# Antibody substitutions against a YlxR domain protein

A histidine sat midway along the helical face covered by the starting antibody, with acidic residues on one side and an arginine, a leucine and a phenylalanine on the other. The target was a YlxR domain-containing protein from Bacilli, and the binder an antibody Fv. All structures and binding effects here were computed rather than measured.

Target: MKKRKIPMRKSVVSGEMKPKKELVRITRSKEGEVALDPTGKLPGRGAYVDLDPAEVQKAWDKKILDRVLETKLSDEFYQELLDYVTHQKARKELFGDGK

Starting Fv: VH: QVQLVQSGSELKKPGASVRISCKASGYAFAFYSINWVRQAPGQGLEWMGWIDTRTGEPTYAQAFTGRFVFSLDTSVNTAYLQINSLEAGDTAVYYCARSFVGFPLLIRYWGQGTLVTVSS VL: QSALTQPPSASGSPGQSVTISCTGTSSDIGAYNFVSWYQQHPGSAPKLIIYEVSNRPSGVPDRFSGSKSGNTASLTVSGLQAEDEADYYCSSVTTSGQLVFGGGTKLTVL

In silico complex, binder last:
């Protein structure tokens, strides 16, 4: 019997387990710097959020990432995250699922 | 804070060249593209194209495929627009503007603009 | 030629509403919801006021609203104020991934 699991992560906003490709990682480094981590390869503490503008707006309104990453995130960072997921959604519409 | 700071105004004669710089700060330069937008006096905005700051690959709008050259110096987070063989019709304000790589959906951050005047 | 067509001017009195149209094709405005609107005051860079047809960036008053139907997008400015006197540009991303602007509309507040 062969068991295969697609890498899954929990969204800190929706609480749903989703394939990593449907999420974006936000990373806090050991130095305390918060960064958008599209490849998922930056070192540090990570949190995953849905590639969905509505979920990012919810995270912003409730300051969910501040709690999860245990640091204050600026409005400028939340705006950049919202812009990123908006861009990714639109990119998928224009170019399709071709990675 | 995201900033795009452009070089100062230029006064040139026809046939000369000019290079405009756009120095970026406050963000991870390689995640984005720099767009160039032209605005002649009293006229509208024209998208000239963009440069992918990760690969250095430029994309030009069709009207700008000749005398216009986009380039980068990633060591100082700076994009450049060079205009060769200047003509009077090149008199315009030139803006750099940031978008995410891939296509120019969201242009929230703009440079202050650089006026180039081409006069005999 | 501009890929998107806007009226060259529009006007209204303080407190009134004005709607600016932006007409494209099935290969831009008609294909996707990639419509943005920019406000530009004299001597300043453009400022993003609407993206994806109807979304307002933080800090943009709710008297600015956007919509589209078919190949035509619209910007409505309600409750006109003197500071709204500016040039307004629509933009779209085409099916080939290129940015196109409208020709611009000079809005005068009477």
């Amino acid at each position: 019997m062969k068991k295969r699991k697609i890498p899954m992560r929990k969204s800190v906003v929706s609480g749903e387990m989703k394939p990593k490709k449907e999420l974006v990682r936000i990373t806090r480094s050991k130095e305390g710097e918060v960064a958008l981590d599209p490849t998922g390869k930056l070192p540090g503490r990570g949190a995953y959020v849905d590639l969905d503008p509505a979920e990012v707006q919810k995270a912003w309104d409730k300051k969910i990432l501040d709690r999860v990453l245990e640091t204050k995130l600026s409005d400028e960072f939340y705006q950049e995250l919202l812009d990123y997921v908006t861009h990714q959604k639109a990119r998928k519409e224009l170019f399709g699922d071709g990675k | 804070q995201v900033q795009l700071v452009q070089s100062g105004s230029e006064l040139k004669k026809p046939g000369a060249s000019v290079r405009i710089s756009c120095k970026a700060s406050g963000y991870a330069f390689a995640f984005y593209s720099i767009n160039w937008v032209r605005q002649a006096p009293g006229q509208g905005l024209e998208w000239m194209g963009w440069i992918d700051t990760r690969t250095g690959e430029p994309t030009y709008a069709q009207a700008f495929t000749g005398r216009f050259v986009f380039s980068l110096d990633t060591s100082v987070n700076t994009a450049y627009l060079q205009i060769n063989s200047l003509e009077a019709g090149d008199t315009a304000v030139y803006y750099c503007a940031r978008s995410f790589v891939g296509f120019p959906l969201l242009i929230r951050y703009w440079g202050q603009g650089t006026l180039v005047t081409v006069s005999s | 030629q501009s890929a998107l067509t806007q009226p060259p001017s529009a006007s209204g009195s303080p407190g009134q509403s004005v709607t600016i149209s932006c007409t494209g094709t099935s290969s831009d405005i008609g294909a996707y919801n990639f419509v943005s609107w920019y406000q530009q005051h004299p001597g300043s860079a453009p400022k993003l006021i609407i993206y994806e047809v109807s979304n307002r960036p933080s800090g943009v008053p709710d008297r600015f609203s956007g919509s589209k139907s078919g190949n035509t997008a619209s910007l409505t400015v309600s409750g006109l104020q003197a500071e709204d006197e500016a040039d307004y540009y629509c933009s779209s991303v085409t099916t080939s991934g290129q940015l196109v602007f409208g020709g611009g509309t000079k809005l005068t507040v009477l």

Numbering is sequential along each chain, and residues without a chain label belong to the target. The starting Fv was the first lead.

## Heavy-chain F31N + V101L + light-chain G97A

Modelled with the target, this mutant seemed a stronger binder and became the current lead. Heavy-chain position 31 (CDR-H1) lost a faint contact with Pro38. The backbone at heavy-chain 101 (CDR-H3), already hydrogen-bonded to His87, also bonded to Arg91. Light-chain 97 (CDR-L3) went from grazing Leu94 to resting against Phe95, plausibly adding nonpolar contact.

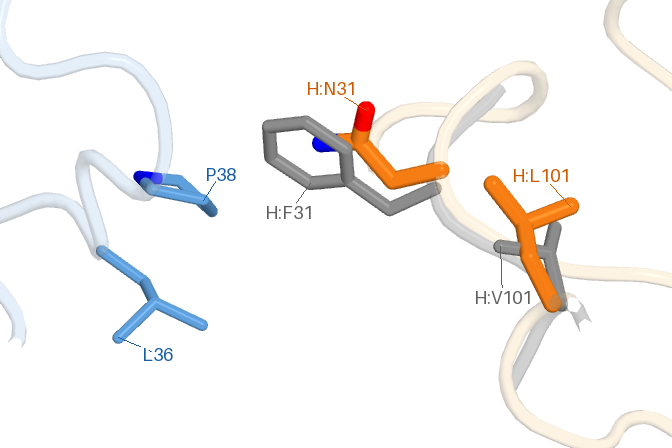
Heavy-chain V101L + F31N near Leu36 and Pro38, with old side chains gray, new ones orange and target residues blue. Only one of the repeated predictions is pictured each time, with dashes for its possible hydrogen bonds; the text follows the consensus of the predictions, so the two can differ.

## Heavy-chain R54D + L106E + light-chain N55K

These substitutions produced tighter predicted binding and were carried forward. Two previously unengaged positions formed salt bridges: heavy-chain Asp54 (CDR-H2) with Lys41, and light-chain Lys55 (CDR-L2) with Asp83. Heavy-chain 106 (CDR-H3) lost contact with Asp83 and Thr86. The pose shifted, bringing heavy-chain Asn31 into a hydrogen bond with Asp37. Complementary charges probably contributed.

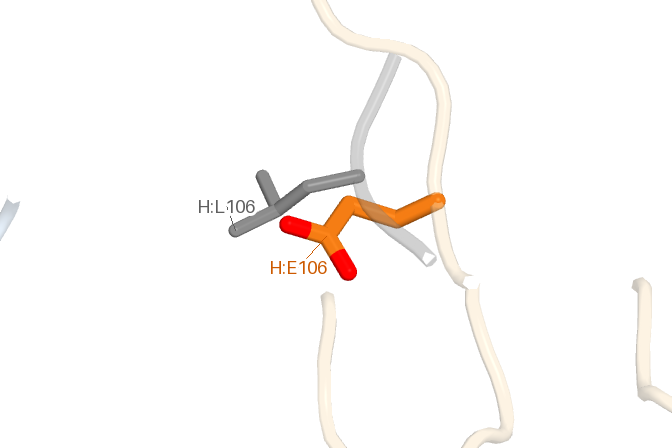
Heavy-chain L106E, with the old binder laid onto the new pose and no target residue near enough to draw.

## Heavy-chain N31F + L101V + G102N

The computed outcome was negative for binding against the current lead. Heavy-chain Phe31 traded hydrogen bonds with Asp37 and Thr39 for contacts with Val24 and Tyr84 as the pose moved. In CDR-H3, heavy-chain Val101 met Tyr84, His87 and Gln88, and heavy-chain Asn102 made a backbone bond to Arg91, apparently without compensating.

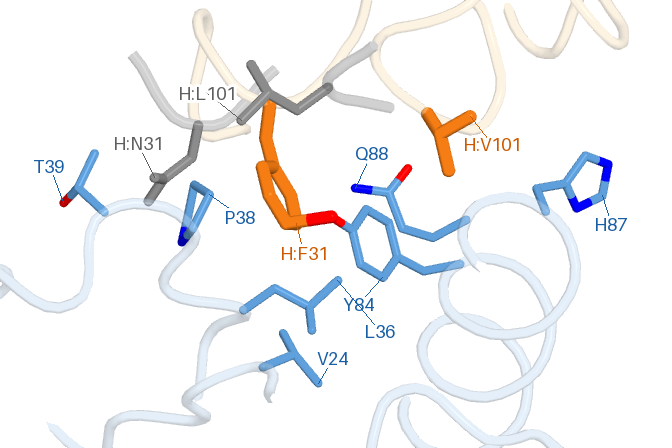
Heavy-chain N31F + L101V near Pro38, Thr39, Tyr84 and His87.

## Heavy-chain F100W + L105R + light-chain A97R

This mutant was modelled as a much weaker binder. In CDR-H3, heavy-chain Trp100 lost the phenylalanine's contacts with Leu36 and Glu80, while heavy-chain Arg105 stayed against His87. Light-chain Arg97 gained a salt bridge to Asp97, but heavy-chain Asn31 lost its bond to Asp37. The bulkier side chains may have disturbed the fit.

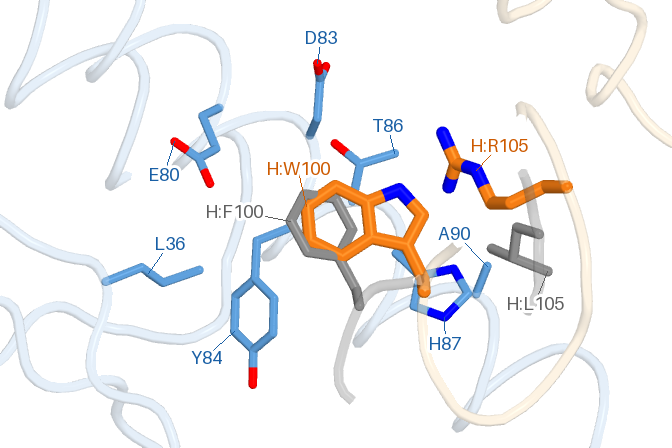
Heavy-chain F100W + L105R near Leu36, Glu80, Tyr84 and His87.

## Heavy-chain N31F + R108Y

Compared with the current lead, this pair produced far looser predicted binding. Heavy-chain Phe31 still lay against the Asp37–Thr39 loop but could not reproduce the amide's hydrogen bonds. Heavy-chain Tyr108 (CDR-H3), being uncharged, forfeited the salt bridge to Asp83. Either loss could have mattered.

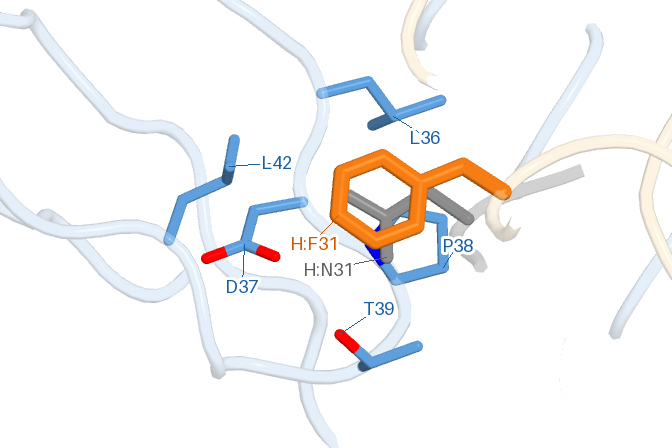
Heavy-chain N31F beside Asp37, Pro38, Thr39 and Leu42.

## Heavy-chain A30I + light-chain Q98R

The computed outcome was positive for binding, and this mutant became the current lead. Heavy-chain Ala30 (CDR-H1) had only brushed Thr39, whereas isoleucine reached Lys41, whose long aliphatic stem can accommodate a nonpolar neighbour. Light-chain 98 (CDR-L3) made no stable contact before or after, although its contribution was not tested separately.

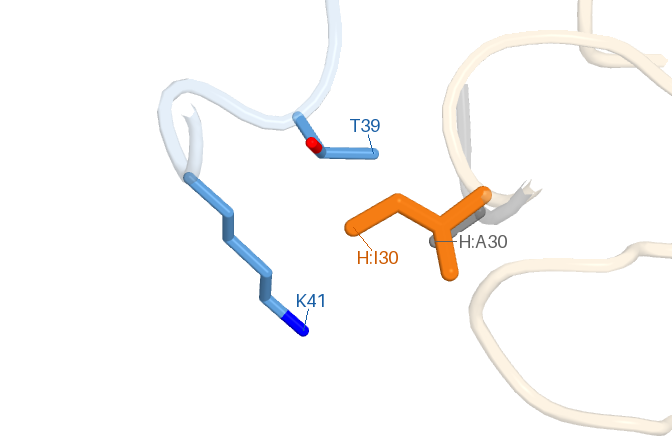
Heavy-chain A30I beside Thr39 and Lys41.

## Heavy-chain Y32E + G102D + F103L

This mutant appeared a far weaker binder in the model and could not be placed reliably. In the lead, heavy-chain Tyr32 (CDR-H1) hydrogen-bonded to Glu80, heavy-chain Gly102 skimmed Arg91, and heavy-chain Phe103 (CDR-H3) leaned on Phe95. Placing an acid near Glu80 and removing an aromatic pairing were both plausible costs.

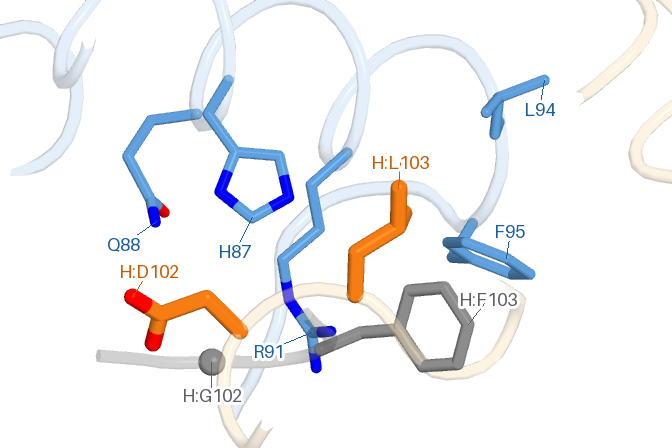
Heavy-chain F103L + G102D near His87, Arg91 and Phe95.

## Heavy-chain N31W + L105F + light-chain F34T

These substitutions produced much looser predicted binding, with no dependable pose. They removed the hydrogen-bonding amide at heavy-chain 31, enlarged heavy-chain 105 beside His87, and took away the light-chain 34 ring (CDR-L1) that had covered Thr86, His87 and Ala90. Their effects could not be separated.

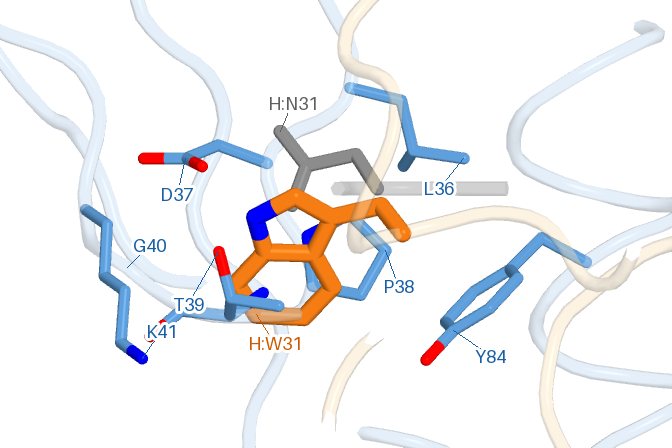
Heavy-chain N31W laid onto the earlier design's pose, near Asp37, Pro38 and Thr39.

## Heavy-chain I30G + N31D

Against the current lead, the computed outcome was strongly negative. Heavy-chain Gly30 lost the Lys41 contact. Heavy-chain Asp31 kept a hydrogen bond to Thr39 but put a negative charge beside Asp37, suggesting repulsion where the similarly shaped asparagine had donated a hydrogen bond.

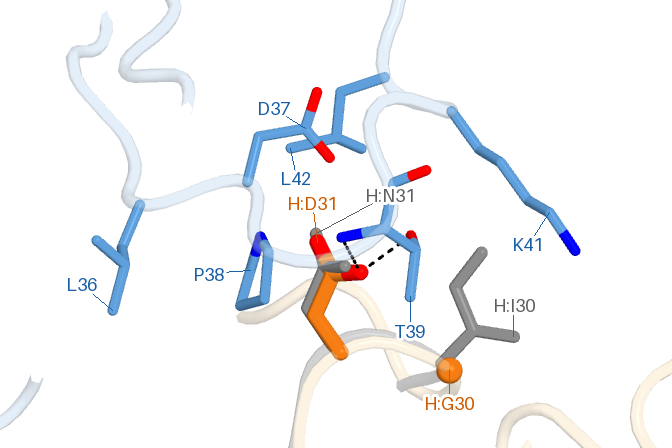
Heavy-chain N31D + I30G near Asp37, Thr39 and Lys41.

## Heavy-chain I30D + light-chain A97W

This mutant was modelled as a weaker binder. Heavy-chain Asp30 made only glancing contact with Thr39 and Lys41, forming no salt bridge in place of the isoleucine's packing. Light-chain Trp97 reached Leu94 as well as Phe95, but light-chain Phe34 lost Thr86.

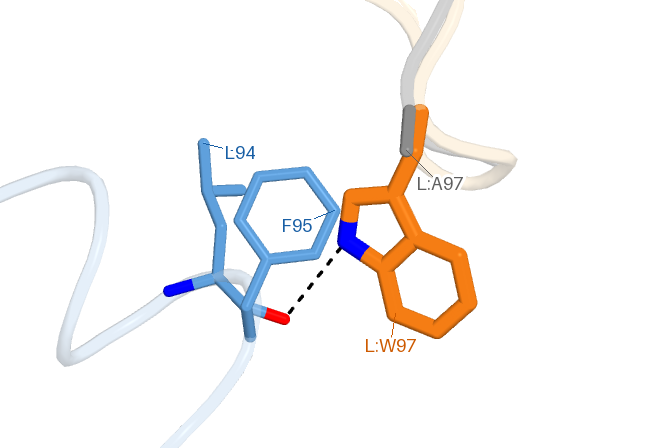
Light-chain A97W beside Leu94 and Phe95.

## Heavy-chain N31F + L101E + E106D

Predicted binding was far looser than the current lead's, and the pose was unresolved. Besides removing the heavy-chain 31 amide, the substitutions charged heavy-chain 101 and shortened heavy-chain Glu106, which in this lead hydrogen-bonded to His87. Aspartate may have lacked the necessary reach.

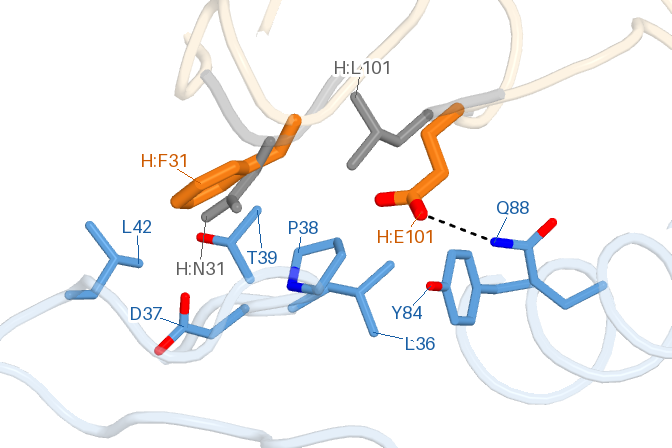
Heavy-chain N31F + L101E near Asp37, Thr39, Tyr84 and Gln88.

## Heavy-chain F100I + L105I

The computed effect on binding was strongly negative. Heavy-chain Phe100 had spanned Leu36, Glu80, Asp83, Tyr84 and His87, whereas isoleucine retained only His87. Heavy-chain Ile105 kept the leucine's His87 contact, so the missing ring was the likelier cause.

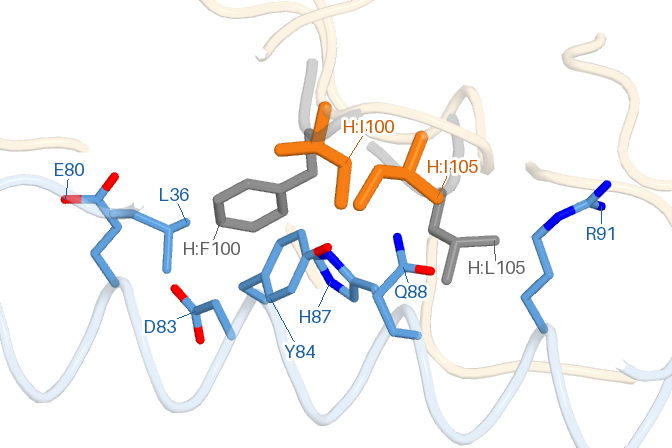
Heavy-chain F100I + L105I near Leu36, Asp83, Tyr84 and His87.

## Heavy-chain I30A + N31F + E106L

In the modelled complex, this mutant seemed a much weaker binder. Heavy-chain Ala30 lost Lys41, heavy-chain Phe31 retained only Pro38, and heavy-chain Leu106 exchanged His87 for Asp83 and Thr86. The pose shifted and the heavy-chain Asp54 salt bridge broke, suggesting that the loop contacts depended on one another.

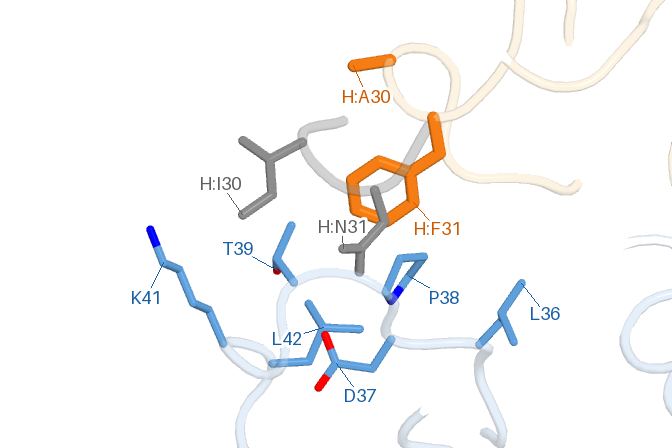
Heavy-chain N31F + I30A near Asp37, Pro38, Thr39 and Lys41.

## Heavy-chain Y32R + F100Y + R108Y

These substitutions produced far looser predicted binding and no trustworthy pose. They replaced the heavy-chain tyrosine bonded to Glu80, added a hydroxyl to the closely surrounded heavy-chain 100 ring, and removed a positive partner of Asp83. No single cause could be assigned.

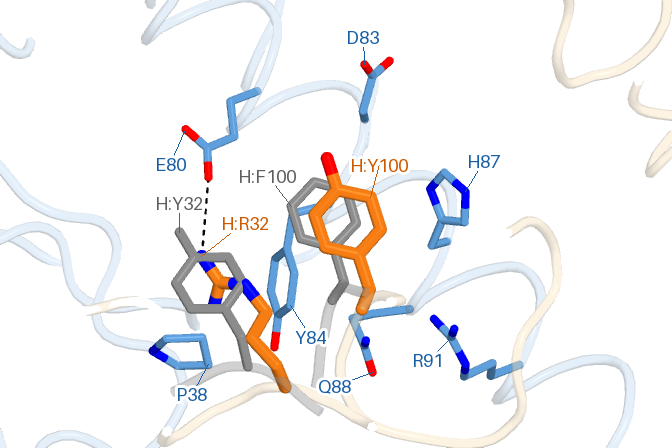
Heavy-chain F100Y + Y32R near Glu80, Asp83, Tyr84 and His87.

## Heavy-chain D54E + L101F + G102S

The computed outcome was sharply negative against the current lead. Heavy-chain Glu54 lost the Lys41 salt bridge despite keeping its charge, and heavy-chain Ser102 merely grazed Gln88. Heavy-chain Phe101 took up the surface that heavy-chain Phe100 had covered in the lead, suggesting a rearranged CDR-H3. The heavy-chain Asn31 bond to Asp37 also disappeared.

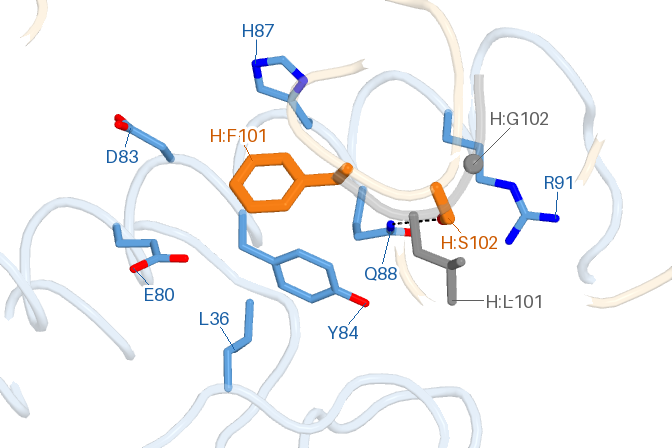
Heavy-chain L101F + G102S near Leu36, Tyr84, His87 and Gln88.

## Heavy-chain F100Y + L105T + light-chain A97W

This mutant was predicted to be a much weaker binder. Heavy-chain Tyr100 kept the ring's packing and bonded to the Glu80 backbone, heavy-chain Thr105 bonded to His87, and light-chain Trp97 added Arg91 and Leu94. Heavy-chain Phe103, however, left Phe95, and the backbone bonds to Arg91 were reshuffled. These contacts did not clearly explain so large a decline.

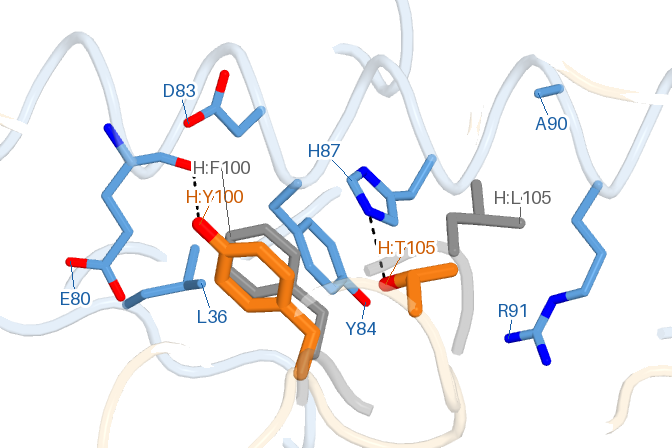
Heavy-chain F100Y + L105T near Glu80, Tyr84, His87 and Arg91.

## Heavy-chain N31F + L101V + E106L

Restoring these starting residues produced far looser predicted binding than the current lead's. Heavy-chain Phe31 kept only Pro38, the heavy-chain 101 backbone switched from Arg91 to His87, and heavy-chain Leu106 moved to Asp83. The shifted pose also lost contacts with Lys41 and Leu42, apparently releasing the target loop.

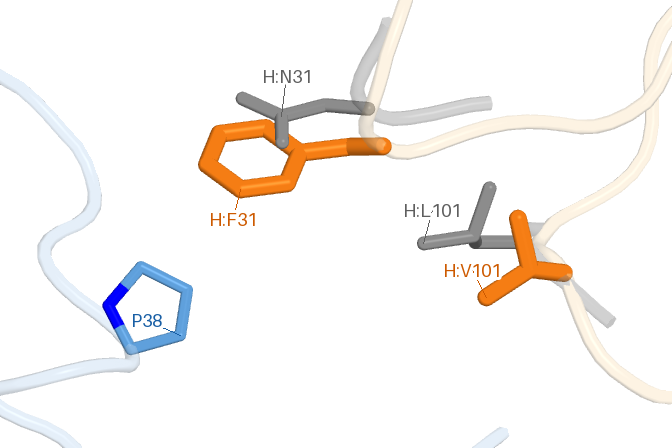
Heavy-chain N31F + L101V near Pro38, with the old binder laid onto the new pose.

## What the predictions favored

The best design carried heavy-chain A30I + F31N + R54D + V101L + L106E and light-chain N55K + G97A + Q98R. It was predicted to bind far better than the starting Fv, with a confidently modelled interface.

Final Fv: VH: QVQLVQSGSELKKPGASVRISCKASGYAFINYSINWVRQAPGQGLEWMGWIDTDTGEPTYAQAFTGRFVFSLDTSVNTAYLQINSLEAGDTAVYYCARSFLGFPLEIRYWGQGTLVTVSS VL: QSALTQPPSASGSPGQSVTISCTGTSSDIGAYNFVSWYQQHPGSAPKLIIYEVSKRPSGVPDRFSGSKSGNTASLTVSGLQAEDEADYYCSSVTTSARLVFGGGTKLTVL

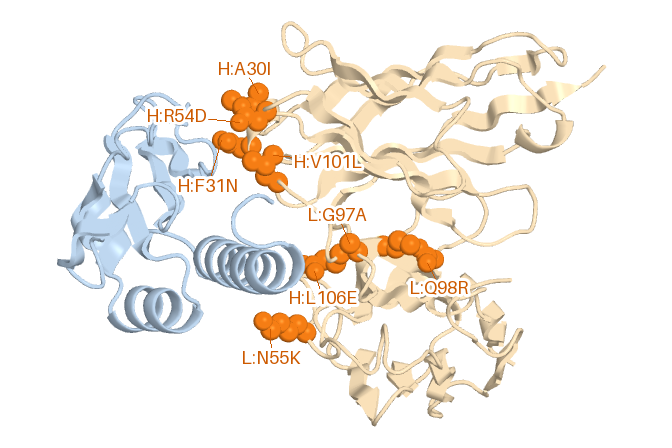
The final complex, with the target pale blue, the binder pale orange and side chains differing from the start as orange spheres.

The predictions favored gripping both the helix and the Asp37–Leu42 loop, although no substitution was tested alone. At the loop, they favored a neutral hydrogen-bonding amide at heavy-chain 31, with nonpolar isoleucine at heavy-chain 30 and a short acid at heavy-chain 54, both facing Lys41.

On the helix, the preferred design placed heavy-chain Phe100 across Tyr84 and His87, heavy-chain Glu106 at His87 and heavy-chain Tyr32 at Glu80. Positive heavy-chain Arg108 and light-chain Lys55 paired with Asp83, and the CDR-H3 backbone bonded to Arg91. Heavy-chain Phe103 and the small light-chain Ala97 met Phe95, while light-chain Phe34 covered Thr86 and Ala90.

The predictions disfavored mutants that put an aromatic or acidic residue at heavy-chain 31 in place of asparagine, replaced heavy-chain Phe100 or Arg108, or enlarged light-chain Ala97. New local contacts were a poor guide when established ones were lost elsewhere.